Mutating a minibinder against ribosomal protein uL30

An arginine stands out at this site, on a loop beside a patch of leucines, with a tyrosine and several prolines nearby. It belongs to large ribosomal subunit protein uL30 from an unclassified Candidatus Heimdallarchaeota archaeon, and the sequence used may cover just one domain.

The target sequence: MSEDKVNQKAYAIIRLRGTVNRDYNLETTLKLLRLHKPNHCSIYPVNGPLEGMLRKSKDLVTWGEIDADTVEHLLKKRGELPGKQNKLTDEFVKANSEYKGIKDFAKAVASGDAKLTDIPELQPVFRLNPPKKGFKSLKYSTFQGGDLGYRGDEIKSLINRMA

The starting design, a 90-residue minibinder: GELERKVKRFVREMKIDKVASVKAYEKGDNVTLNVYLKDGVEFSESLKFLLEILFAYLILEAKKNSSMTVYNSKGEELMHLPHPYHKSHQ

Folding the sequences together gives this model.
């Protein structure tokens, strides 16, 4: 086992279920994480407090460690600026940050060194499609053969099926 | 107390670098979190977003009626987030 990745990682978090008669605290938490609707995805640096929040939300979300290539894919395919059909571009990233373009920014996000909010006006949410071939189950965790909760590196394949 | 230490850890680990200090006050079923920004900090939308995530953390950890107020270095209020509970009395 080589070096541990725990210090420079990011979680991608996907909301999988809407709410009916939900605990207000959980709904408020997901709203504040900008996960307003099913199939919305956000990315944050890995840390203990965030992990605690996600575990408390495990019946509504799935999450795992995302890599730079997948962040780049999300940013290029789904990155949005304010306005209709206003997509993130390399030129916008270069003009509004220290990064040379989307690929450079994606590396920093995946390592946990940058946040989506480091690009002004970039929406901190990715609106994804339902996954190709569907979900296994929205009633059970990934440990139980379903889709809820922590899925580790499998988050990448799920995102690729939803982007 | 313990809640204040947890909030300080959140600020550190989420790298909310523009925060100078936090103080948590627990009385009965209520928690008030005061957040003080560093001198010369612009209260940007990005900072507001990170502080809203801190508020979500507070709500989940305190298990009490929680509010948060953000102040600049001069003590001026920049943002107030009341407990999200909204109970109809009628």
């Amino acid at each position: 086992m080589s070096e541990d990745k725990v210090n420079q990682k990011a979680y991608a978090i996907i909301r999988l279920r809407g709410t009916v008669n939900r605990d207000y605290n959980l709904e408020t938490t997901l709203k504040l994480l900008r996960l307003h609707k099913p199939n919305h995805c956000s990315i944050y640096p890995v840390n203990g407090p965030l992990e605690g929040m996600l575990r408390k939300s495990k019946d509504l979300v799935t999450w795992g460690e995302i890599d730079a290539d997948t962040v780049e894919h999300l940013l290029k395919k789904r990155g949005e600026l304010p306005g209709k059909q206003n997509k993130l571009t390399d030129e916008f990233v270069k003009a509004n940050s220290e990064y040379k373009g989307i690929k450079d920014f994606a590396k920093a996000v995946a390592s946990g060194d940058a946040k989506l909010t480091d690009i002004p006006e970039l929406q901190p949410v990715f609106r994804l499609n339902p996954p190709k071939k569907g979900f296994k189950s929205l009633k059970y965790s990934t440990f139980q053969g379903g889709d809820l909760g922590y899925r580790g590196d499998e988050i990448k394949s799920l995102i690729n099926r939803m982007a | 107390g313990e809640l204040e230490r947890k909030v300080k850890r959140f600020v550190r680990e989420m790298k909310i670098d523009k925060v100078a200090s936090v103080k948590a006050y627990e009385k009965g079923d209520n928690v008030t979190l005061n957040v003080y920004l560093k001198d010369g900090v612009e209260f940007s939308e990005s900072l507001k977003f990170l502080l809203e995530i801190l508020f979500a953390y507070l709500i989940l950890e305190a298990k009490k009626n929680s509010s948060m107020t953000v102040y600049n270095s001069k003590g001026e209020e920049l943002m107030h987030l009341p407990h999200p509970y909204h109970k109809s009395h009628q």

Nothing here is measured in a lab: every structure and outcome is a computational prediction.

At the start, the binder's second helix lies across target T29, L32, L33 and Y44 and forms a salt bridge with the arginine, R34. Its first helix meets target N47 and P49. Each trial is compared with the parent, the best design up to that point.

Trial 1 is K63→E, in a binder loop where the lysine has no lasting contact with the target. Predicted affinity increases. The glutamate only grazes target K56, while binder K15 gains a backbone hydrogen bond to target K115 and binder L60 stops packing against K56. Replacing a positive charge with a negative one near a target lysine probably helps even without a close pairing. The mutation is carried forward.

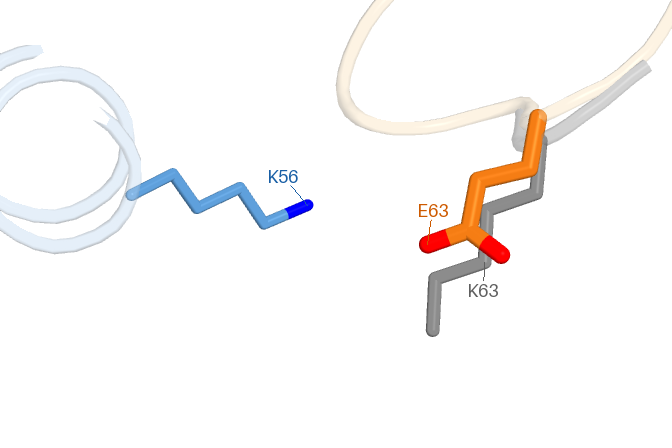
K63→E near target K56, with the old side chain in gray, the new one in orange and target residues in blue. Here and below, any dashes link polar atoms that lie close in one sampled model; the text counts only contacts that most of the models share.

Trial 2 combines F49→S and E61→D in the binder's second helix. F49 packs against target R34 and P124, and E61 forms a salt bridge with target K56. The variant comes out far behind in the prediction. It has no reliable pose, so its contacts cannot be read. Serine gives up a broad aromatic surface and aspartate shortens the acid's reach, and either or both could be responsible. The parent is unchanged.

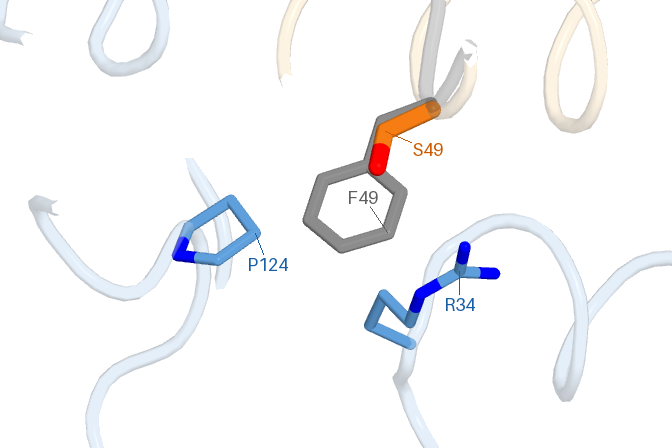
F49→S with target R34 and P124, the variant overlaid on the parent's pose.

Trial 3 pairs R9→F in the first helix with E52→Q in the second. Binder R9 rests on target P49, while E52 lies against target L32 and forms the salt bridge with R34. The pair is predicted to destabilize the complex greatly and is dropped. F9 still rests on P49, and Q52 keeps L32 but offers R34 only a neutral hydrogen bond. Binder E13 also loses its hydrogen bond to the backbone of target G48, and binder M14 leaves target Y44. The missing charge pair is a plausible cause, though the phenylalanine may contribute.

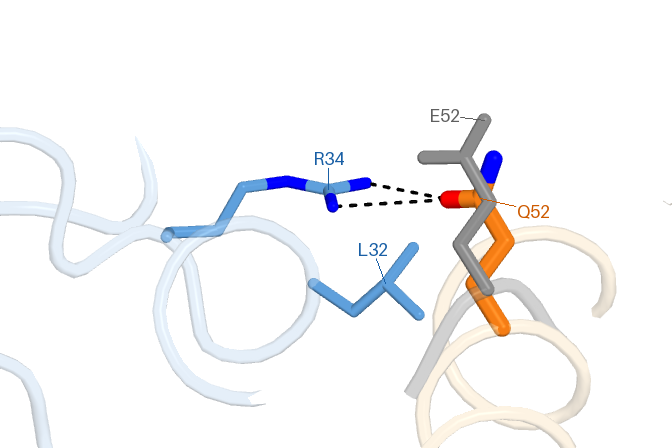
E52→Q with target L32 and R34.

In trial 4, I53→P replaces a second-helix isoleucine that packs against target L33 and Y44. This design is predicted to bind much more tightly and becomes the parent. Proline touches the same residues, but contacts change elsewhere. Binder E13 gains a backbone hydrogen bond to target N47, binder M14 reaches target L50, and binder K15 reaches target P45. The hydrogen bonds from binder S46 to target T117 and from binder L60 to target K56 disappear. Proline usually disrupts a helix, but here its compact ring, or a small bend it introduces, may let the binder seat better.

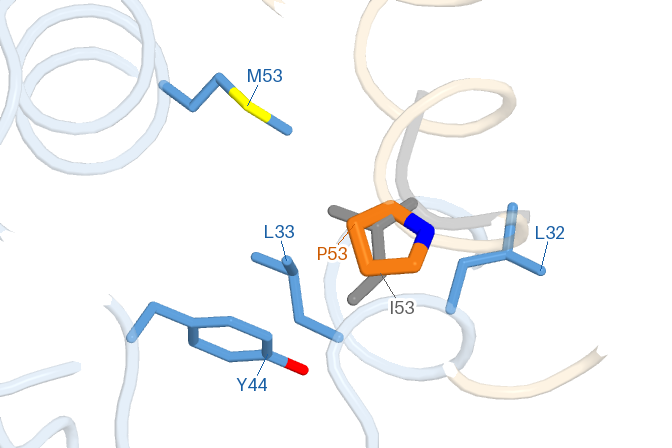
I53→P among target L32, L33, Y44 and M53.

Trial 5 makes F10→N in the first helix, where the phenylalanine covers target P49 and M53. Predicted affinity decreases sharply, and the parent stays. Asparagine keeps P49 but no longer reaches M53. Binder R9 comes off P49, and binder E13 moves from target N47 onto P49. A small polar amide is probably a poor cover for the nonpolar surface of a proline and a methionine.

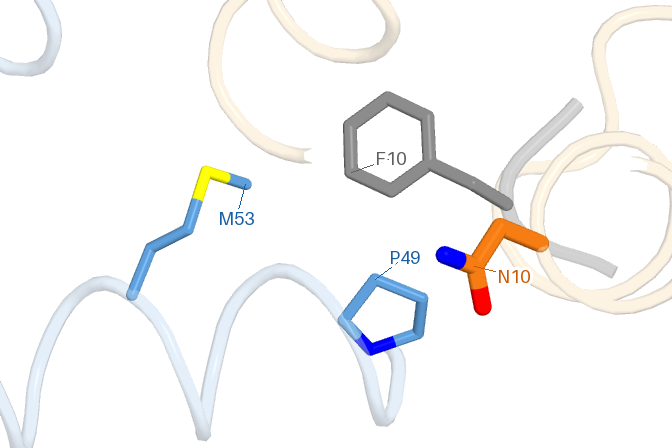
F10→N with target P49 and M53.

Trial 6 is K15→N, in the loop after the first helix. The binder's lysine packs against target P45 and K115, hydrogen-bonds to the backbone of target G112, and makes a backbone hydrogen bond with K115. Predicted affinity is lower, so the lysine is retained. Asparagine holds no persistent contact with the target, and binder E13 loses its backbone bond to target N47. Lysine's length likely matters, since it can lay its carbon chain along the surface and still bring its amine to a backbone oxygen.

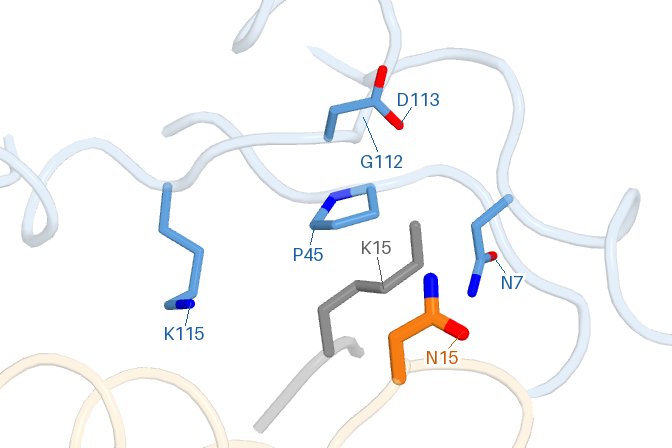
K15→N with target N7, P45, G112, D113 and K115.

Trial 7 joins F49→Y with P84→K. Binder F49 lies against target R34 and P124, and P84, in a loop near the C-terminus, sits on target T28. Together they are predicted to stabilize the complex, and both are carried forward. Tyrosine keeps the phenylalanine's partners, while K84 only brushes target N25. Binder H83 gains a hydrogen bond to N25, binder I59 packs against target T29, and binder L60 recovers its backbone bond to target K56, although binder Y85 leaves target Y24. Removing the proline may let the loop settle differently, but this trial alone cannot divide the credit.

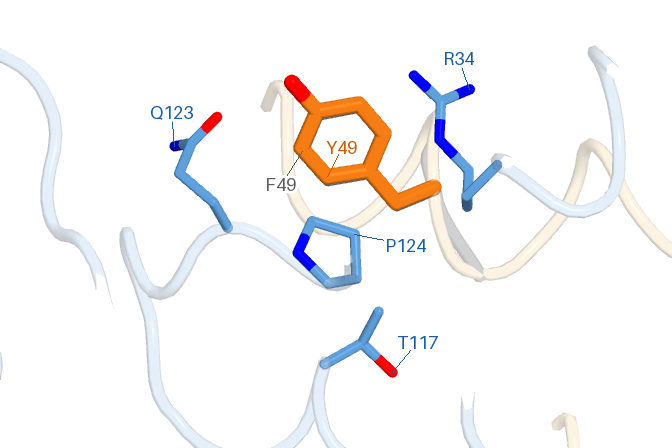
F49→Y with target R34, T117, Q123 and P124.

Trial 8, A56→L, enlarges a second-helix residue that sits against target T29 and L32. The variant is predicted to bind more weakly and is set aside. Leucine contacts target T28, K31 and L32, and the binder's pose shifts, taking its F10 off target P49 and M53 and onto L32. There seems to be too little room for leucine where the two helices meet, so the added bulk displaces the binder.

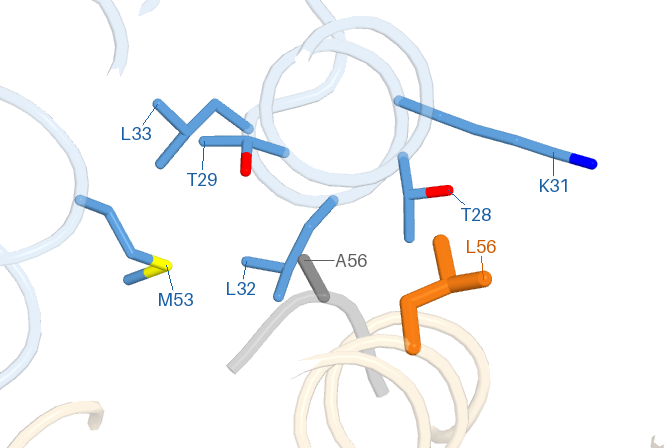
A56→L among target T28, T29, K31, L32, L33 and M53.

Trial 9 is E61→R, at a second-helix glutamate that in the current parent makes only glancing contact with target K56. Predicted affinity falls steeply, and the glutamate stays. No trustworthy pose emerges, so contacts offer no explanation. Repulsion between arginine and K56 is a reasonable guess, consistent with the benefit of the opposite charge swap at binder position 63.

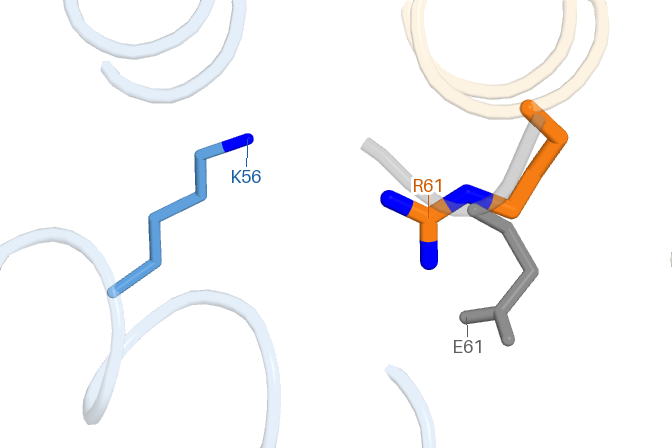
E61→R with target K56.

Trial 10 reverses another charge with R9→E, where the binder's arginine leans on target P49. Predicted affinity is essentially unchanged, and the parent stands. Glutamate leans on P49 too. The contact probably uses the carbon stem that both side chains share, with little regard for the charge at the tip.

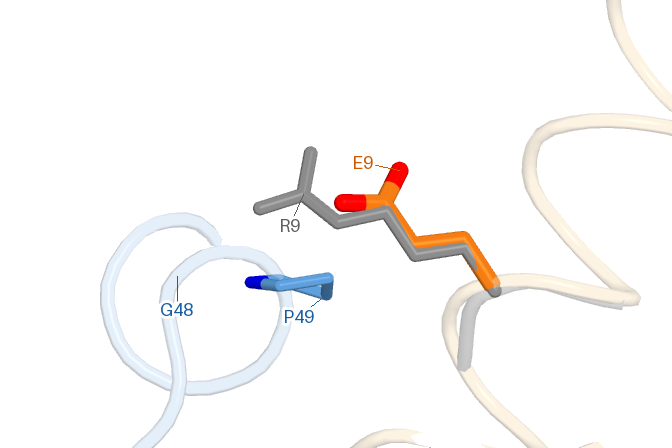
R9→E with target G48 and P49.

Trial 11, P53→L, changes the binder proline that sits against target L33 and Y44. The leucine design falls far behind in the prediction and is not kept. It touches the same residues, and binder S46 regains the bond to target T117 seen with isoleucine. However, binder M14 loses target N47, and target K115 loses both its packing with binder K15 and a salt bridge with binder D17. With isoleucine and leucine both well behind proline, the position appears to favor compactness or proline's backbone geometry over a larger hydrophobic group.

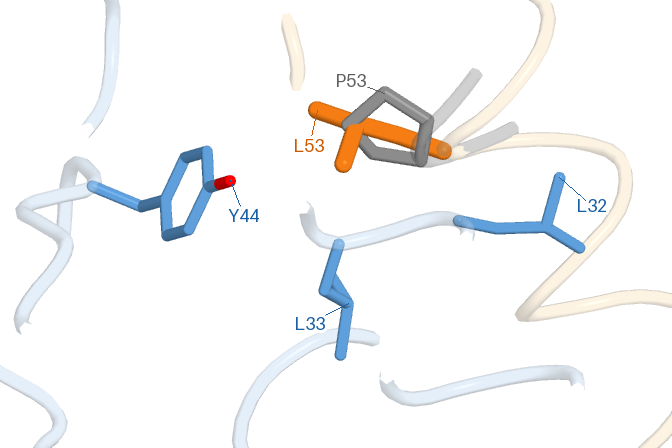
P53→L with target L32, L33 and Y44.

Trial 12 makes E52→I, at the binder glutamate that packs against target L32 and pairs with R34. The mutation is predicted to destabilize the complex, so E52 remains. Isoleucine preserves the L32 contact but cannot form the salt bridge. The first helix also rearranges, with binder F10 losing target M53 and binder M14 losing target N47 and L50. Both replacements tried at position 52 remove the charge and both variants lose ground, which suggests that R34 wants an acidic partner.

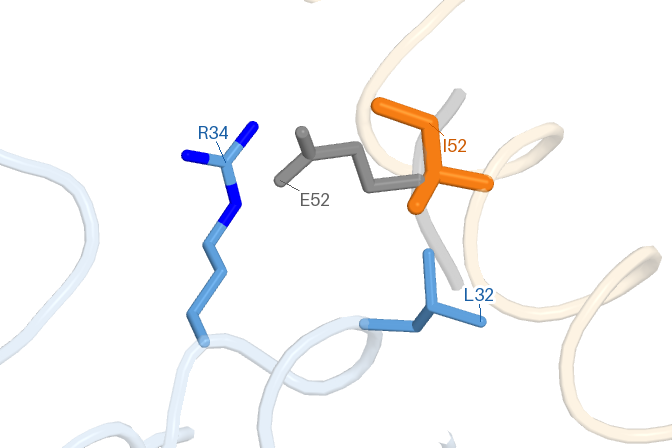
E52→I with target L32 and R34.

Trial 13 is the reversion Y49→F, at the binder ring lying against target R34 and P124. The prediction comes out about level, and the parent keeps its tyrosine. Phenylalanine makes the same contacts, so the hydroxyl seems dispensable. This also points to P84→K as the likely source of the gain in trial 7.

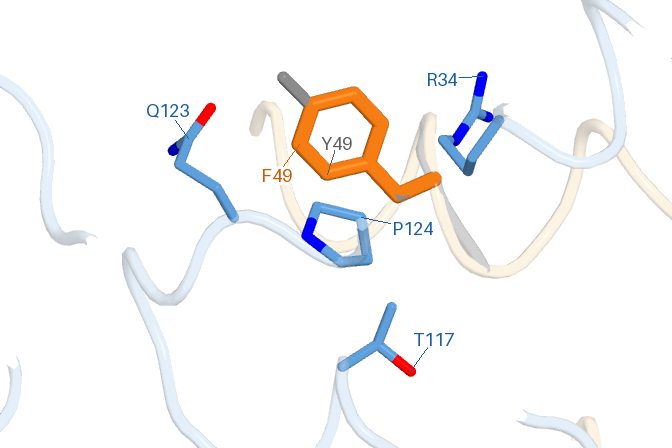
Y49→F with target R34, T117, Q123 and P124.

Trial 14 combines F55→Y and K84→G. Binder F55, in the second helix, packs against target L32, and K84 lightly touches target N25. Predicted affinity decreases, and neither mutation is adopted. Tyrosine stays on L32, and glycine just skims target Y24 and N25. Binder H83 loses its packing and hydrogen bond with N25, and binder I59 leaves target T29, undoing contacts gained in trial 7. Glycine may make the loop too flexible, though the new hydroxyl cannot be ruled out.

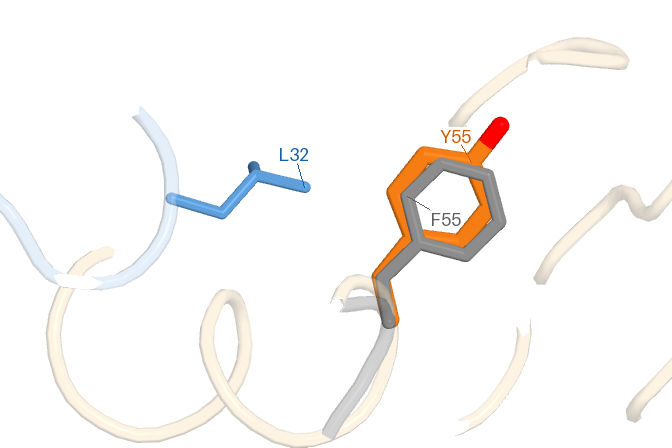
F55→Y with target L32.

Trial 15, R9→A, trims the binder arginine that rests on target P49. Predicted affinity hardly moves, and the parent is retained. Alanine has no consistent target contact, while binder E13 now packs against P49, perhaps compensating. Tolerance of both glutamate and alanine makes E52→Q the stronger suspect in trial 3, although phenylalanine at position 9 is never tested alone.

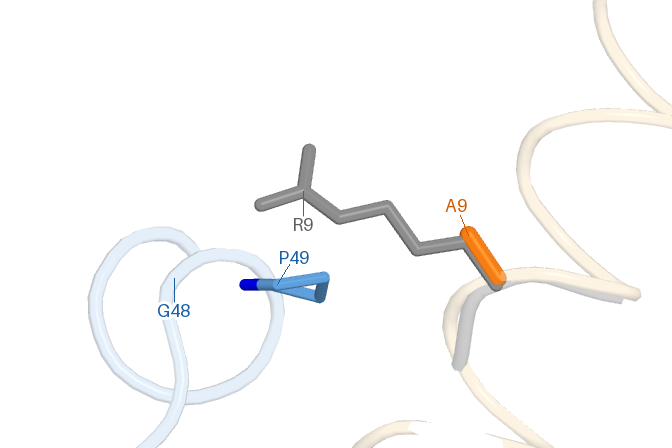
R9→A with target G48 and P49.

Trial 16 is L81→N, in the binder's fourth strand, where the leucine just reaches target L32. The variant is predicted to bind about as well as the parent, which stays in place. Asparagine makes no regular contact with the target, so the leucine's light touch probably contributes little.

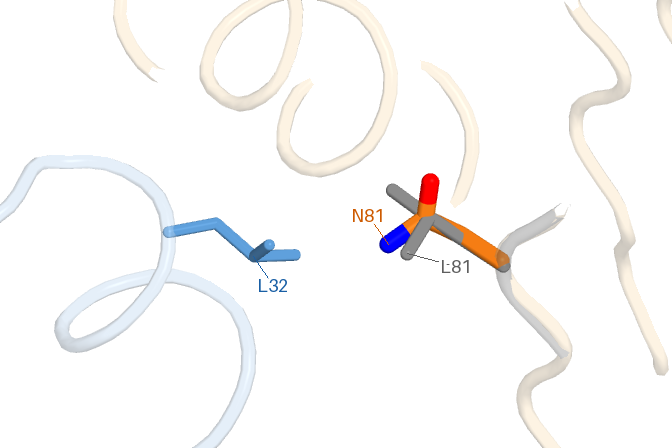
L81→N with target L32.

The best design overall is the one from trial 7, carrying K63→E, I53→P, F49→Y and P84→K. Its predicted affinity is much higher than the starting design's, and its interface is modelled with confidence.

The final sequence: GELERKVKRFVREMKIDKVASVKAYEKGDNVTLNVYLKDGVEFSESLKYLLEPLFAYLILEAEKNSSMTVYNSKGEELMHLPHKYHKSHQ

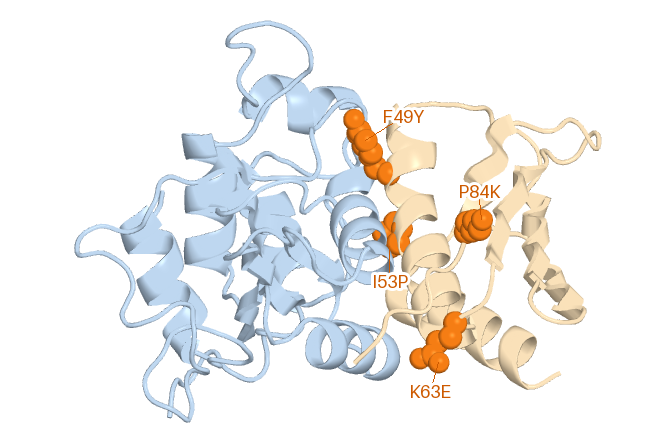
The whole final complex, with the target in pale blue, the binder in pale orange and the side chains that differ from the start as orange spheres.

For this target, the predictions favor a second helix that fits closely, with proline at binder position 53 against target L33 and Y44, and a small residue such as alanine at 56 against target T29 and L32. They favor an acid at 52 to pair with target R34, and an aromatic ring, phenylalanine or tyrosine, at 49 against target R34 and P124. In and just after the first helix, they favor a large nonpolar ring at 10 over target P49 and M53, and a long lysine at 15 reaching the target loop around G112 and K115. Glutamates at binder 61 and 63 suit the neighborhood of target K56. Lysine at 84 appears preferable to proline, possibly because it lets binder H83 meet target N25. Binder positions 9 and 81 tolerate the substitutions tested singly. The predictions argue against larger aliphatic side chains at 53 or 56, short polar ones at 10 or 15, removing the charge at 52, and placing a positive charge near target K56.